# Fitting a nanobody to a Lachnospiraceae phage protein

The site on this Lachnospiraceae phage protein mixes two kinds of chemistry. Its largely helical surface carries a tyrosine and small nonpolar residues, with acidic and basic side chains close by. A binder has to cover the nonpolar parts without shutting charged groups away from water and leaving them unpaired.

Target sequence: MSELEMNGSIVQLNFGMGFLRRINREVSIPVDGAPGLKEDVGLRYAVGGLLEGDVNTLVNVLYTANTNCEQRVTKDFIDKFIEDETTDIDKVFEDVLGFLKNSNATKKGTISAIENVEKANKLREAKLKAQMEAMA

Starting nanobody: QVQLVESGGGLVRTGGSLRLSCAASGSDPYIFSAKWYRQAPGLQREWIATIYSSGNTNYASSVEGRFTGSRENEETVYLYLNNLEPEDTAVYYCEVFLLSSLTYYWGQGTQVTVSS

Co-folded model of the target and the binder:
């Protein structure tokens, strides 16, 4: 059980199996080489959005993690937290990624997604550098 | 196996509009996010728009208010170019990040030419 202070209140966040099932069901893609089968990949999608700094993804992750908690908040409550100019939004992204990396239910999927995105980014940067050098 | 096709470029007069299309095809063409770039002859490639996984968009200041990026579906994104000026003449490129492969793809580009 994790928590964040939002708008003067402590909001509980549960990154357990309930969160994992809910977030994964939001996005499904075909399984490569297995026609008719689909894979639920919403955690991968969510981690990707968090790494992009997408605030809509951040709100959805916070809301979904709060859904299994006794004291629930609305999306509007979370929206106000994000919009508040005193909120350190970069810190919120860091904290949420940290919660995902430390929960048994989500850590392996989160770390794998981060590593794959980092690998893709390095390949992209190397390709751009090679193109610039060819132009010189 | 994945192909990325930009289309919709062409010749237009100053003040004209175009819709550029970026479509992924192949065996798992779920676009996670997309970026639009352009490159005029003799200049460096310029980032112009990002379409995030949620559908939110950000724009370079040079095109904000005139260009609109949108997601049509999981396989296709658009860039609407309005109030075009001769300085917008360039090859426009789409770069996508596909969810299934966690890899970036880009196409050969589509030419936009704005005449006086």
């Amino acid at each position: 059980m994790s928590e964040l202070e939002m708008n003067g209140s402590i909001v509980q966040l549960n990154f357990g199996m309930g969160f994992l099932r809910r977030i994964n069901r939001e996005v499904s893609i075909p399984v490569d080489g297995a026609p008719g089968l689909k894979e639920d990949v919403g955690l991968r999608y969510a981690v990707g959005g968090l790494l992009e700094g997408d605030v809509n993804t951040l709100v959805n992750v916070l809301y979904t993690a709060n859904t299994n908690c006794e004291q629930r908040v609305t999306k509007d409550f979370i929206d106000k937290f994000i919009e508040d100019e005193t909120t350190d939004i970069d810190k919120v992204f860091e904290d949420v990624l940290g919660f995902l990396k430390n929960s048994n239910a989500t850590k392996k999927g989160t770390i794998s997604a981060i590593e794959n995105v980092e690998k893709a980014n390095k390949l992209r940067e190397a390709k751009l550098k090679a193109q610039m050098e060819a132009m010189a | 196996q994945v192909q990325l096709v930009e289309s919709g470029g062409g010749l237009v007069r100053t003040g004209g509009s175009l819709r550029l299309s970026c479509a992924a095809s192949g065996s798992d063409p779920y676009i996670f996010s997309a970026k639009w770039y352009r490159q005029a002859p003799g200049l460096q490639r310029e980032w112009i728009a990002t379409i995030y996984s949620s559908g939110n968009t950000n724009y370079a200041s040079s095109v904000e208010g005139r260009f609109t990026g949108s997601r049509e579906n999981e396989e296709t994104v658009y860039l609407y170019l309005n109030n075009l000026e001769p300085e917008d003449t360039a090859v426009y490129y789409c770069e996508v990040f596909l969810l299934s492969s966690l890899t970036y793809y880009w196409g050969q580009g589509t030419q936009v030419t704005v005449s006086s």

Residues are numbered sequentially along each chain, not by an antibody scheme. Every structure and binding outcome here was predicted by computation, and none was measured. All substitutions were in the nanobody. Each variant was built on the best design so far and replaced it only if judged better.

1. L99Y+Y104S changed two CDR3 residues. L99 had rested against target V41, R44 and Y45, with a backbone hydrogen bond to R44. Y104 had lain along target A120, N121 and R124, hydrogen bonding to N121. Upon these substitutions, the complex was predicted to form less readily. No reliable binding geometry emerged. Crowding at 99 or loss of the ring at 104 could have been responsible.

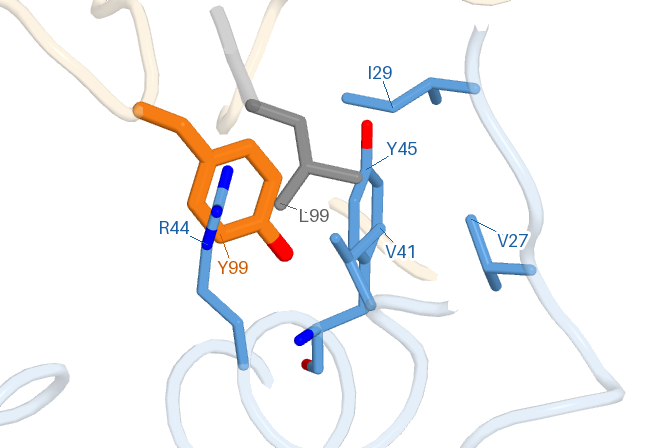
L99Y is shown near target V41, R44 and Y45, with the old side chain gray, the new one orange and target residues blue. The close-ups each come from a single predicted structure, whose polar contacts are dashed; the text counts only contacts that most of the models share.

2. Y30I replaced a CDR1 tyrosine that touched target V27, I29 and Y45. The predicted effect on binding, judged against the starting design, was a reduction. The nanobody could not be placed with confidence. Isoleucine is nonpolar, but its shorter, branched shape may have fitted this patch less well.

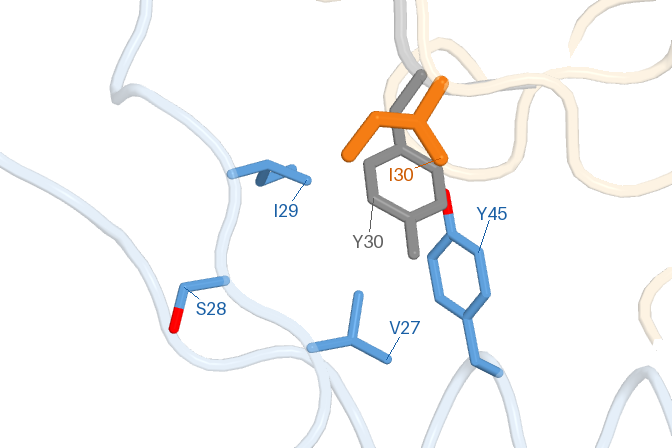
Y30I is shown with target V27, I29 and Y45.

3. S33Y+Y52S+L99D+T103V spanned all three CDRs. S33 had hydrogen bonded to target E52, Y52 had met target E52 and D54, L99 had covered target V41, R44 and Y45, and T103 had grazed target A120. As modelled, this variant may well have bound less tightly than the start. Its placement was uncertain. A carboxylate in leucine's largely nonpolar seat was one plausible cost among several.

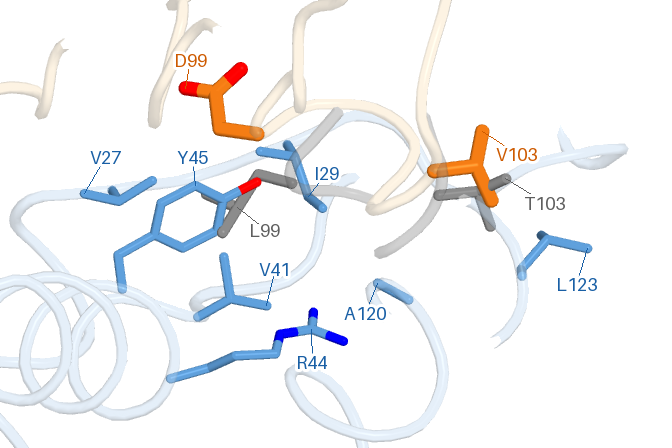
L99D and T103V are shown with target V41, R44, Y45 and A120.

4. L102R altered a CDR3 leucine lying against target R44 and N116. Predicted binding went down with this substitution. There was no dependable model of the new contacts, but bringing a positive charge toward target R44 may have caused repulsion.

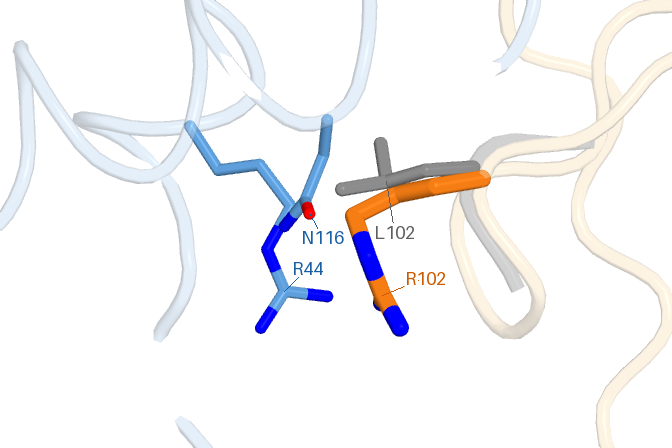
L102R is laid onto the earlier design's pose beside target R44 and N116.

5. Y30N put a small amide in place of the ring that met target V27, I29 and Y45. Upon this substitution, the complex was expected to form less readily. The bound arrangement was unresolved. Asparagine probably gave up nonpolar contact with nothing in this design to compensate.

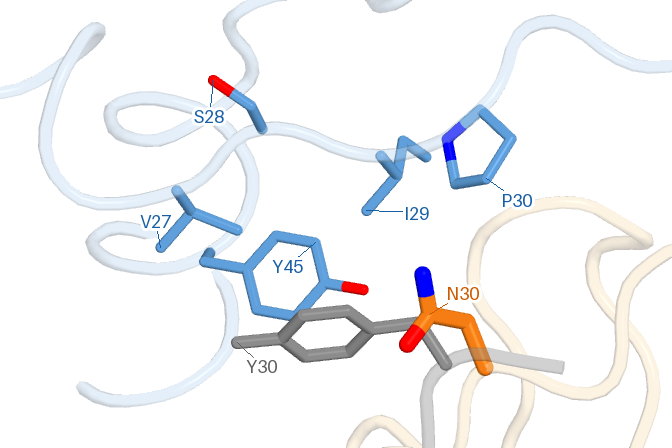
Y30N is shown with target V27, I29, P30 and Y45.

6. F32W enlarged a CDR1 ring seated against target Y45, G48, G49 and E52. The computed effect on binding was a reduction, and no trustworthy pose resulted. Glycines let a partner come close to a helix backbone, and the larger indole may not have fitted at such short range.

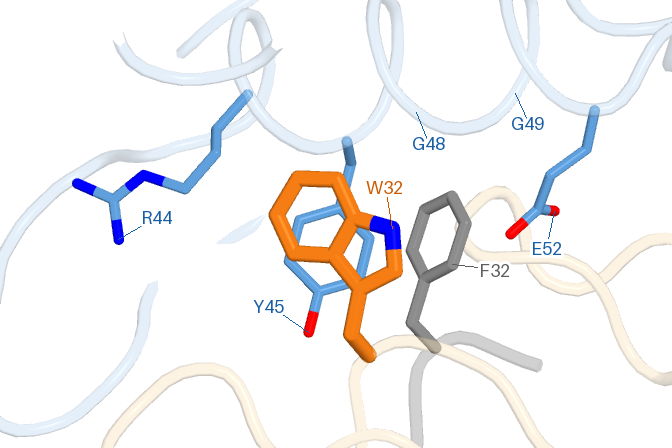
F32W is shown with target Y45, G48, G49 and E52.

7. Y30I+E95I+L99E+L102T changed CDR1 and CDR3. Y30 and L99 had both touched target Y45, E95 had formed a salt bridge with target R124, and L102 had met target R44 and N116. The prediction was that this variant may well bind less tightly than the start. Its contacts could not be assigned. Removing an ion pair while making two nonpolar positions polar offered several possible causes.

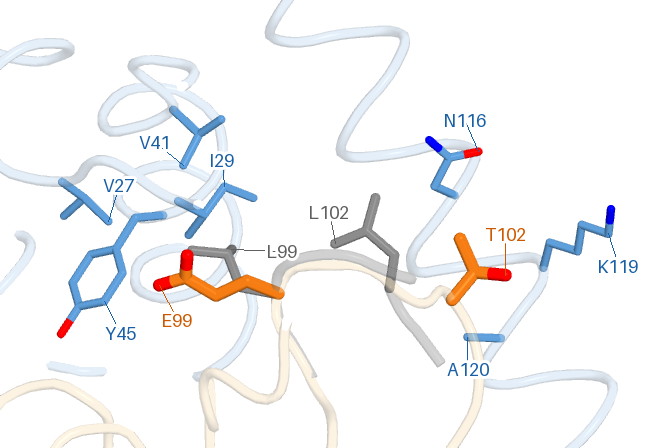
L99E and L102T are laid onto the earlier design's pose near target V41, Y45, N116 and A120.

8. T103S removed a methyl group from a CDR3 residue that only brushed target A120. Predicted binding went up, and the variant became the best design so far. Serine made the same marginal contact, so the interface contacts did not explain the gain.

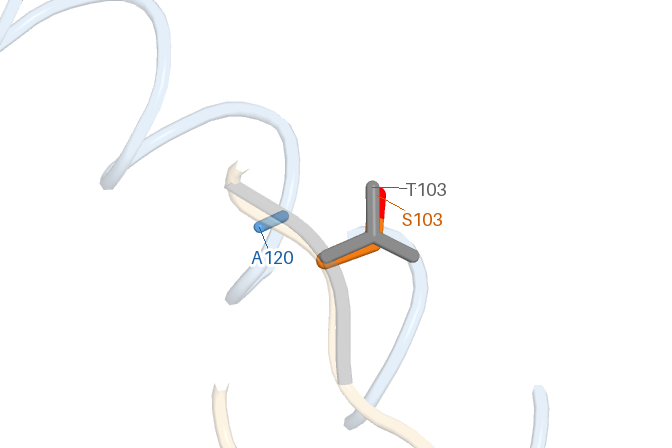
T103S is shown beside target A120.

9. S53K lengthened a CDR2 serine that sat against target Y45, making a backbone hydrogen bond to it and another hydrogen bond to target D54. Upon S53K, the complex was predicted to form far less readily. No convincing pose was found. In these surroundings, lysine may have had no good place for its long side chain.

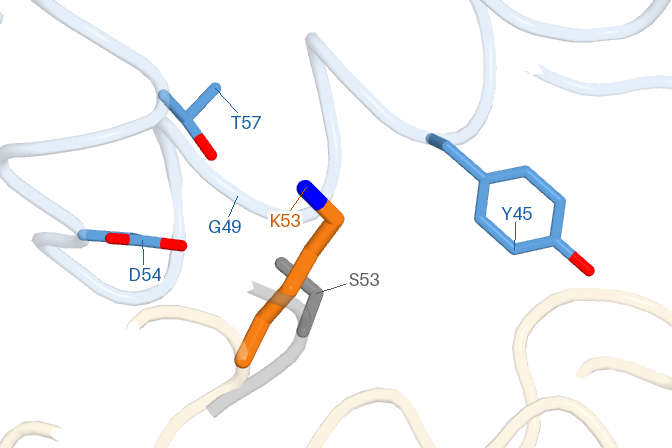
S53K is shown with target Y45, G49, D54 and T57.

10. D28G+F32L+Y52K+L99I reached across the interface. D28 had touched target P30, near the like charge of target D32. F32 had met target Y45, G48 and E52, Y52 had leaned on target E52, and L99 had covered target V41, R44 and Y45. The predicted effect on binding was an improvement, and all four were carried forward. L32 stayed on target Y45 and G48, K52 lay against target E52 and D54, and I99 held target R44 and Y45. Nanobody S53 gained hydrogen bonds to target E52 and D54. Removing an acid and adding a base near target carboxylates may have helped, though no substitution was tested alone.

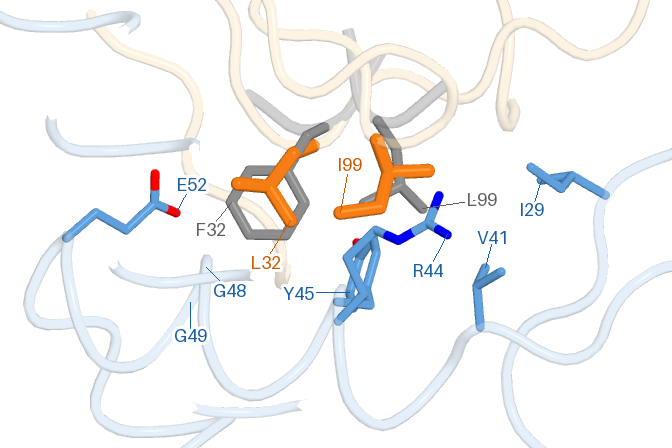
L99I and F32L are shown with target V41, R44, Y45, G48 and E52.

11. F97R replaced a CDR3 ring resting on target V117 and A120. Taken alone, this substitution may well have tightened binding, according to the prediction, and it was kept. R97 still touched target V117 while adding a salt bridge to target E52 and a hydrogen bond to target N121. Arginine probably suited this mixed surface by combining a nonpolar stem with a charged tip. Elsewhere, nanobody S100 gained a backbone hydrogen bond to target R44, and nanobody Y30 exchanged target V27 and Y45 for P30.

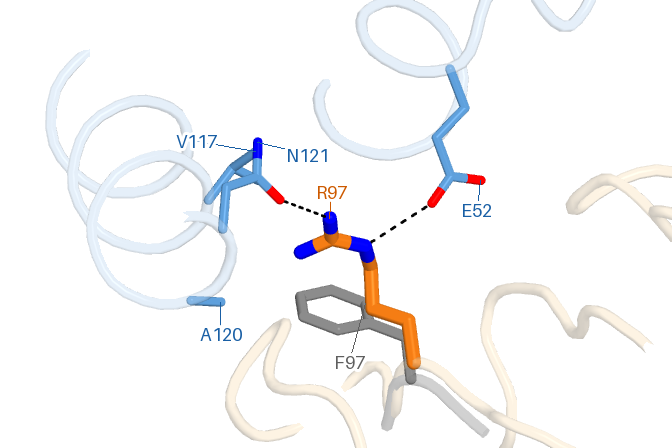
F97R is shown with target E52, V117, A120 and N121.

12. S53K was tried on this updated design, where the serine lay against target Y45 and hydrogen bonded to target Y45, D54 and T57. Computed binding went down sharply. K53 touched target Y45 and D54 but kept only the hydrogen bond to T57, while nanobody K52 lost its hold on target G53 and D54. The lysine seemed to disturb the polar network around CDR2.

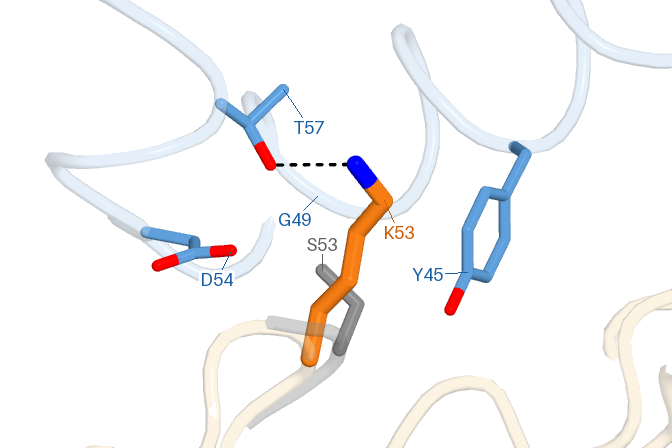
S53K is shown among target Y45, G49, D54 and T57.

13. G28F added a ring to a CDR1 glycine that scarcely reached target P30. Upon G28F, the modelled complex formed less readily. F28 spread over target P30, V31 and D32, but nanobody S27 lost its hydrogen bond to target D32. The added contact may not have repaid the loss of that bond or of glycine's flexibility.

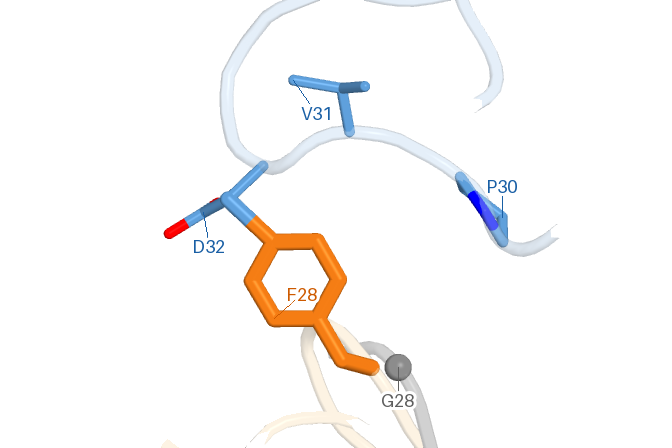
G28F is shown with target P30, V31 and D32.

14. S27I+S53K replaced two serines. S27, in CDR1, had hydrogen bonded to target D32, and S53 to target Y45, D54 and T57. The predicted effect, judged against the best design so far, was a large reduction in binding. I27 rested on target P30 without the old bond, and K53 again kept only the bond to target T57. The disturbance around CDR2 resembled that from S53K alone and probably accounted for much of the loss.

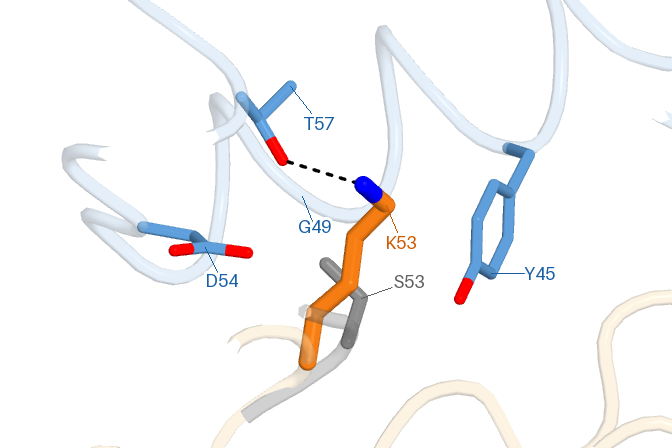
S53K is shown near target Y45, G49, D54 and T57.

15. Y30F+L32F+K52Y+I99L removed a hydroxyl and restored three starting residues. Y30 had touched target I29 and P30, L32 target Y45 and G48, and I99 target I29 and Y45. K52 had met target D54 and hydrogen bonded to the backbone of target G53. As computed, this variant may well have bound less tightly than the best design so far. F30 reached target V27 and Y45, F32 and Y52 met target E52, and L99 reached target V41 and R44. However, hydrogen bonds to target D32, G53 and T57 disappeared. Those losses, with that of the lysine's charge, may have outweighed the added contact.

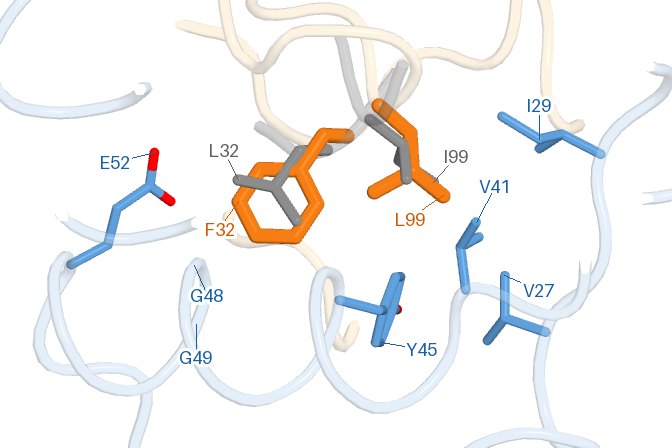
I99L and L32F are shown with target I29, V41, Y45, G48 and E52.

16. Y30N+S33D+E95M+I99L altered both polar and nonpolar contacts. Y30 had touched target I29 and P30, S33 had hydrogen bonded to target E52, E95 had paired with target R124, and I99 had met target I29 and Y45. Expected binding fell steeply, and the complex could not be modelled reliably. An acid beside target E52 and the removal of the salt bridge were both plausible causes, but neither was isolated.

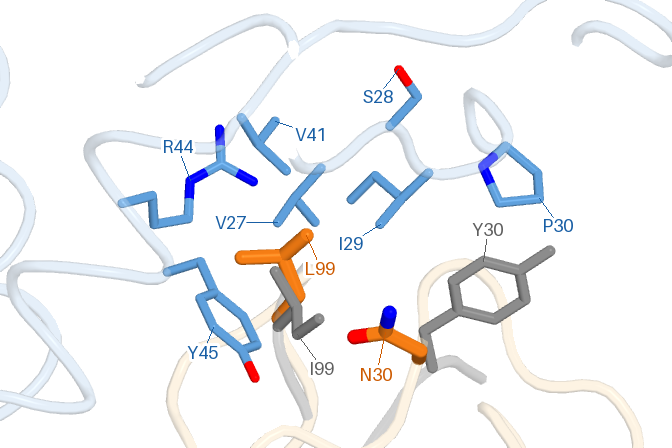
I99L and Y30N are laid onto the earlier design's pose near target I29, P30, V41 and Y45.

17. Y30D+S53K replaced the ring on target I29 and P30 and the serine bonded to target Y45, D54 and T57. Upon these substitutions, the complex was predicted to form more readily, and both were kept. D30 only skimmed target V27 and I29, while K53 now lay on target V27 and Y45. Nanobody K52 gained a salt bridge to target E52 and a hydrogen bond to its backbone, and nanobody S54 gained a backbone hydrogen bond to target Y45. S53K alone had fared far worse in the same background, so the result depended on Y30D. The smaller, acidic residue may have made room for lysine and offset its charge, although Y30D was never tested alone.

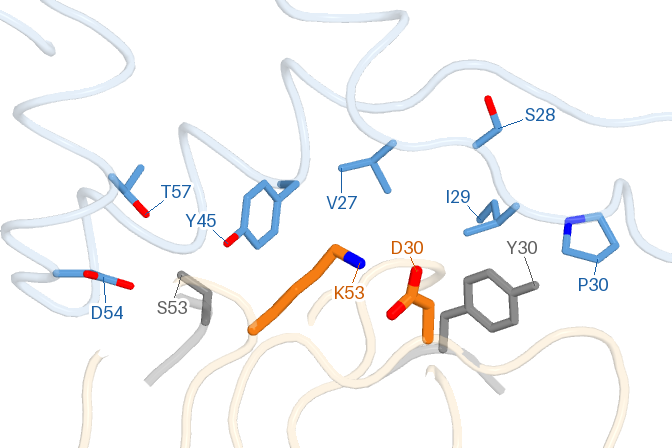
S53K and Y30D are shown with target V27, I29, P30, Y45 and D54.

18. S54Y+N56Y put two rings into CDR2. Nanobody S54 had made backbone hydrogen bonds to target Y45 and N56 and another hydrogen bond to target D54. Nanobody N56 had only lightly touched target D54, V55 and N56. The predicted effect on binding was a large reduction, with no credible bound arrangement. The tyrosines may have crowded a closely fitted polar turn.

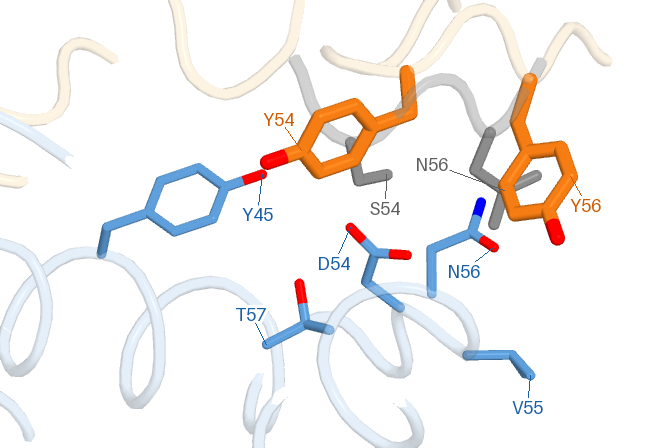
S54Y and N56Y are shown with target Y45, D54, V55 and N56.

The best design overall was variant 17, which carried D28G+Y30D+F32L+Y52K+S53K+F97R+L99I+T103S. It was predicted to bind far better than the starting nanobody, and its interface was modelled with confidence.

Final sequence: QVQLVESGGGLVRTGGSLRLSCAASGSGPDILSAKWYRQAPGLQREWIATIKKSGNTNYASSVEGRFTGSRENEETVYLYLNNLEPEDTAVYYCEVRLISSLSYYWGQGTQVTVSS

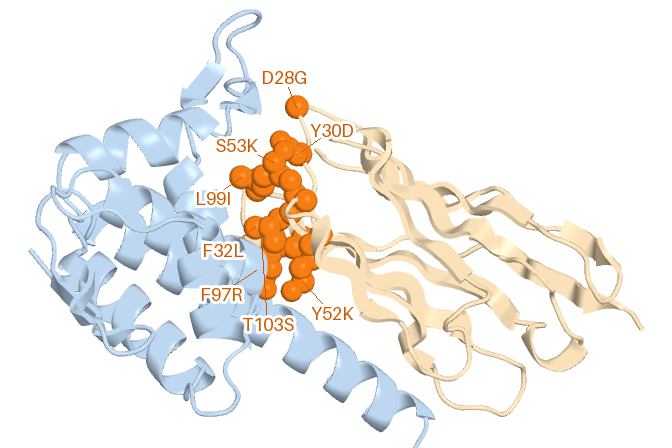
The whole final complex is shown with the target pale blue, the nanobody pale orange and the side chains that differ from the start as orange spheres.

Against this target, the predictions favored moderately sized aliphatic side chains on the helices: nanobody L32 on target Y45 and G48, I99 on target V41 and Y45, and L102 on target R44, A113, N116 and V117. Around these they favored complementary polar groups. Target E52 was met by nanobody S33, K52 and R97, with the arginine supported by a single substitution. Target R124 was held by nanobody E95, Y104 and framework Y37, while nanobody serines 27 and 54 hydrogen bonded to target D32 and D54, respectively. Support for many of these residues came only from modelled contacts or combined substitutions.

The predictions disfavored phenylalanine at nanobody position 28, tryptophan at 32 and arginine at 102. They also went against combinations that put an acid at 99, replaced nanobody S33 or E95, or placed tyrosines at 54 and 56. Nanobody positions 30 and 53 were best treated as a pair: with serine at 53, tyrosine at 30 was preferred to isoleucine or asparagine, and lysine at 53 was favored only alongside aspartate at 30.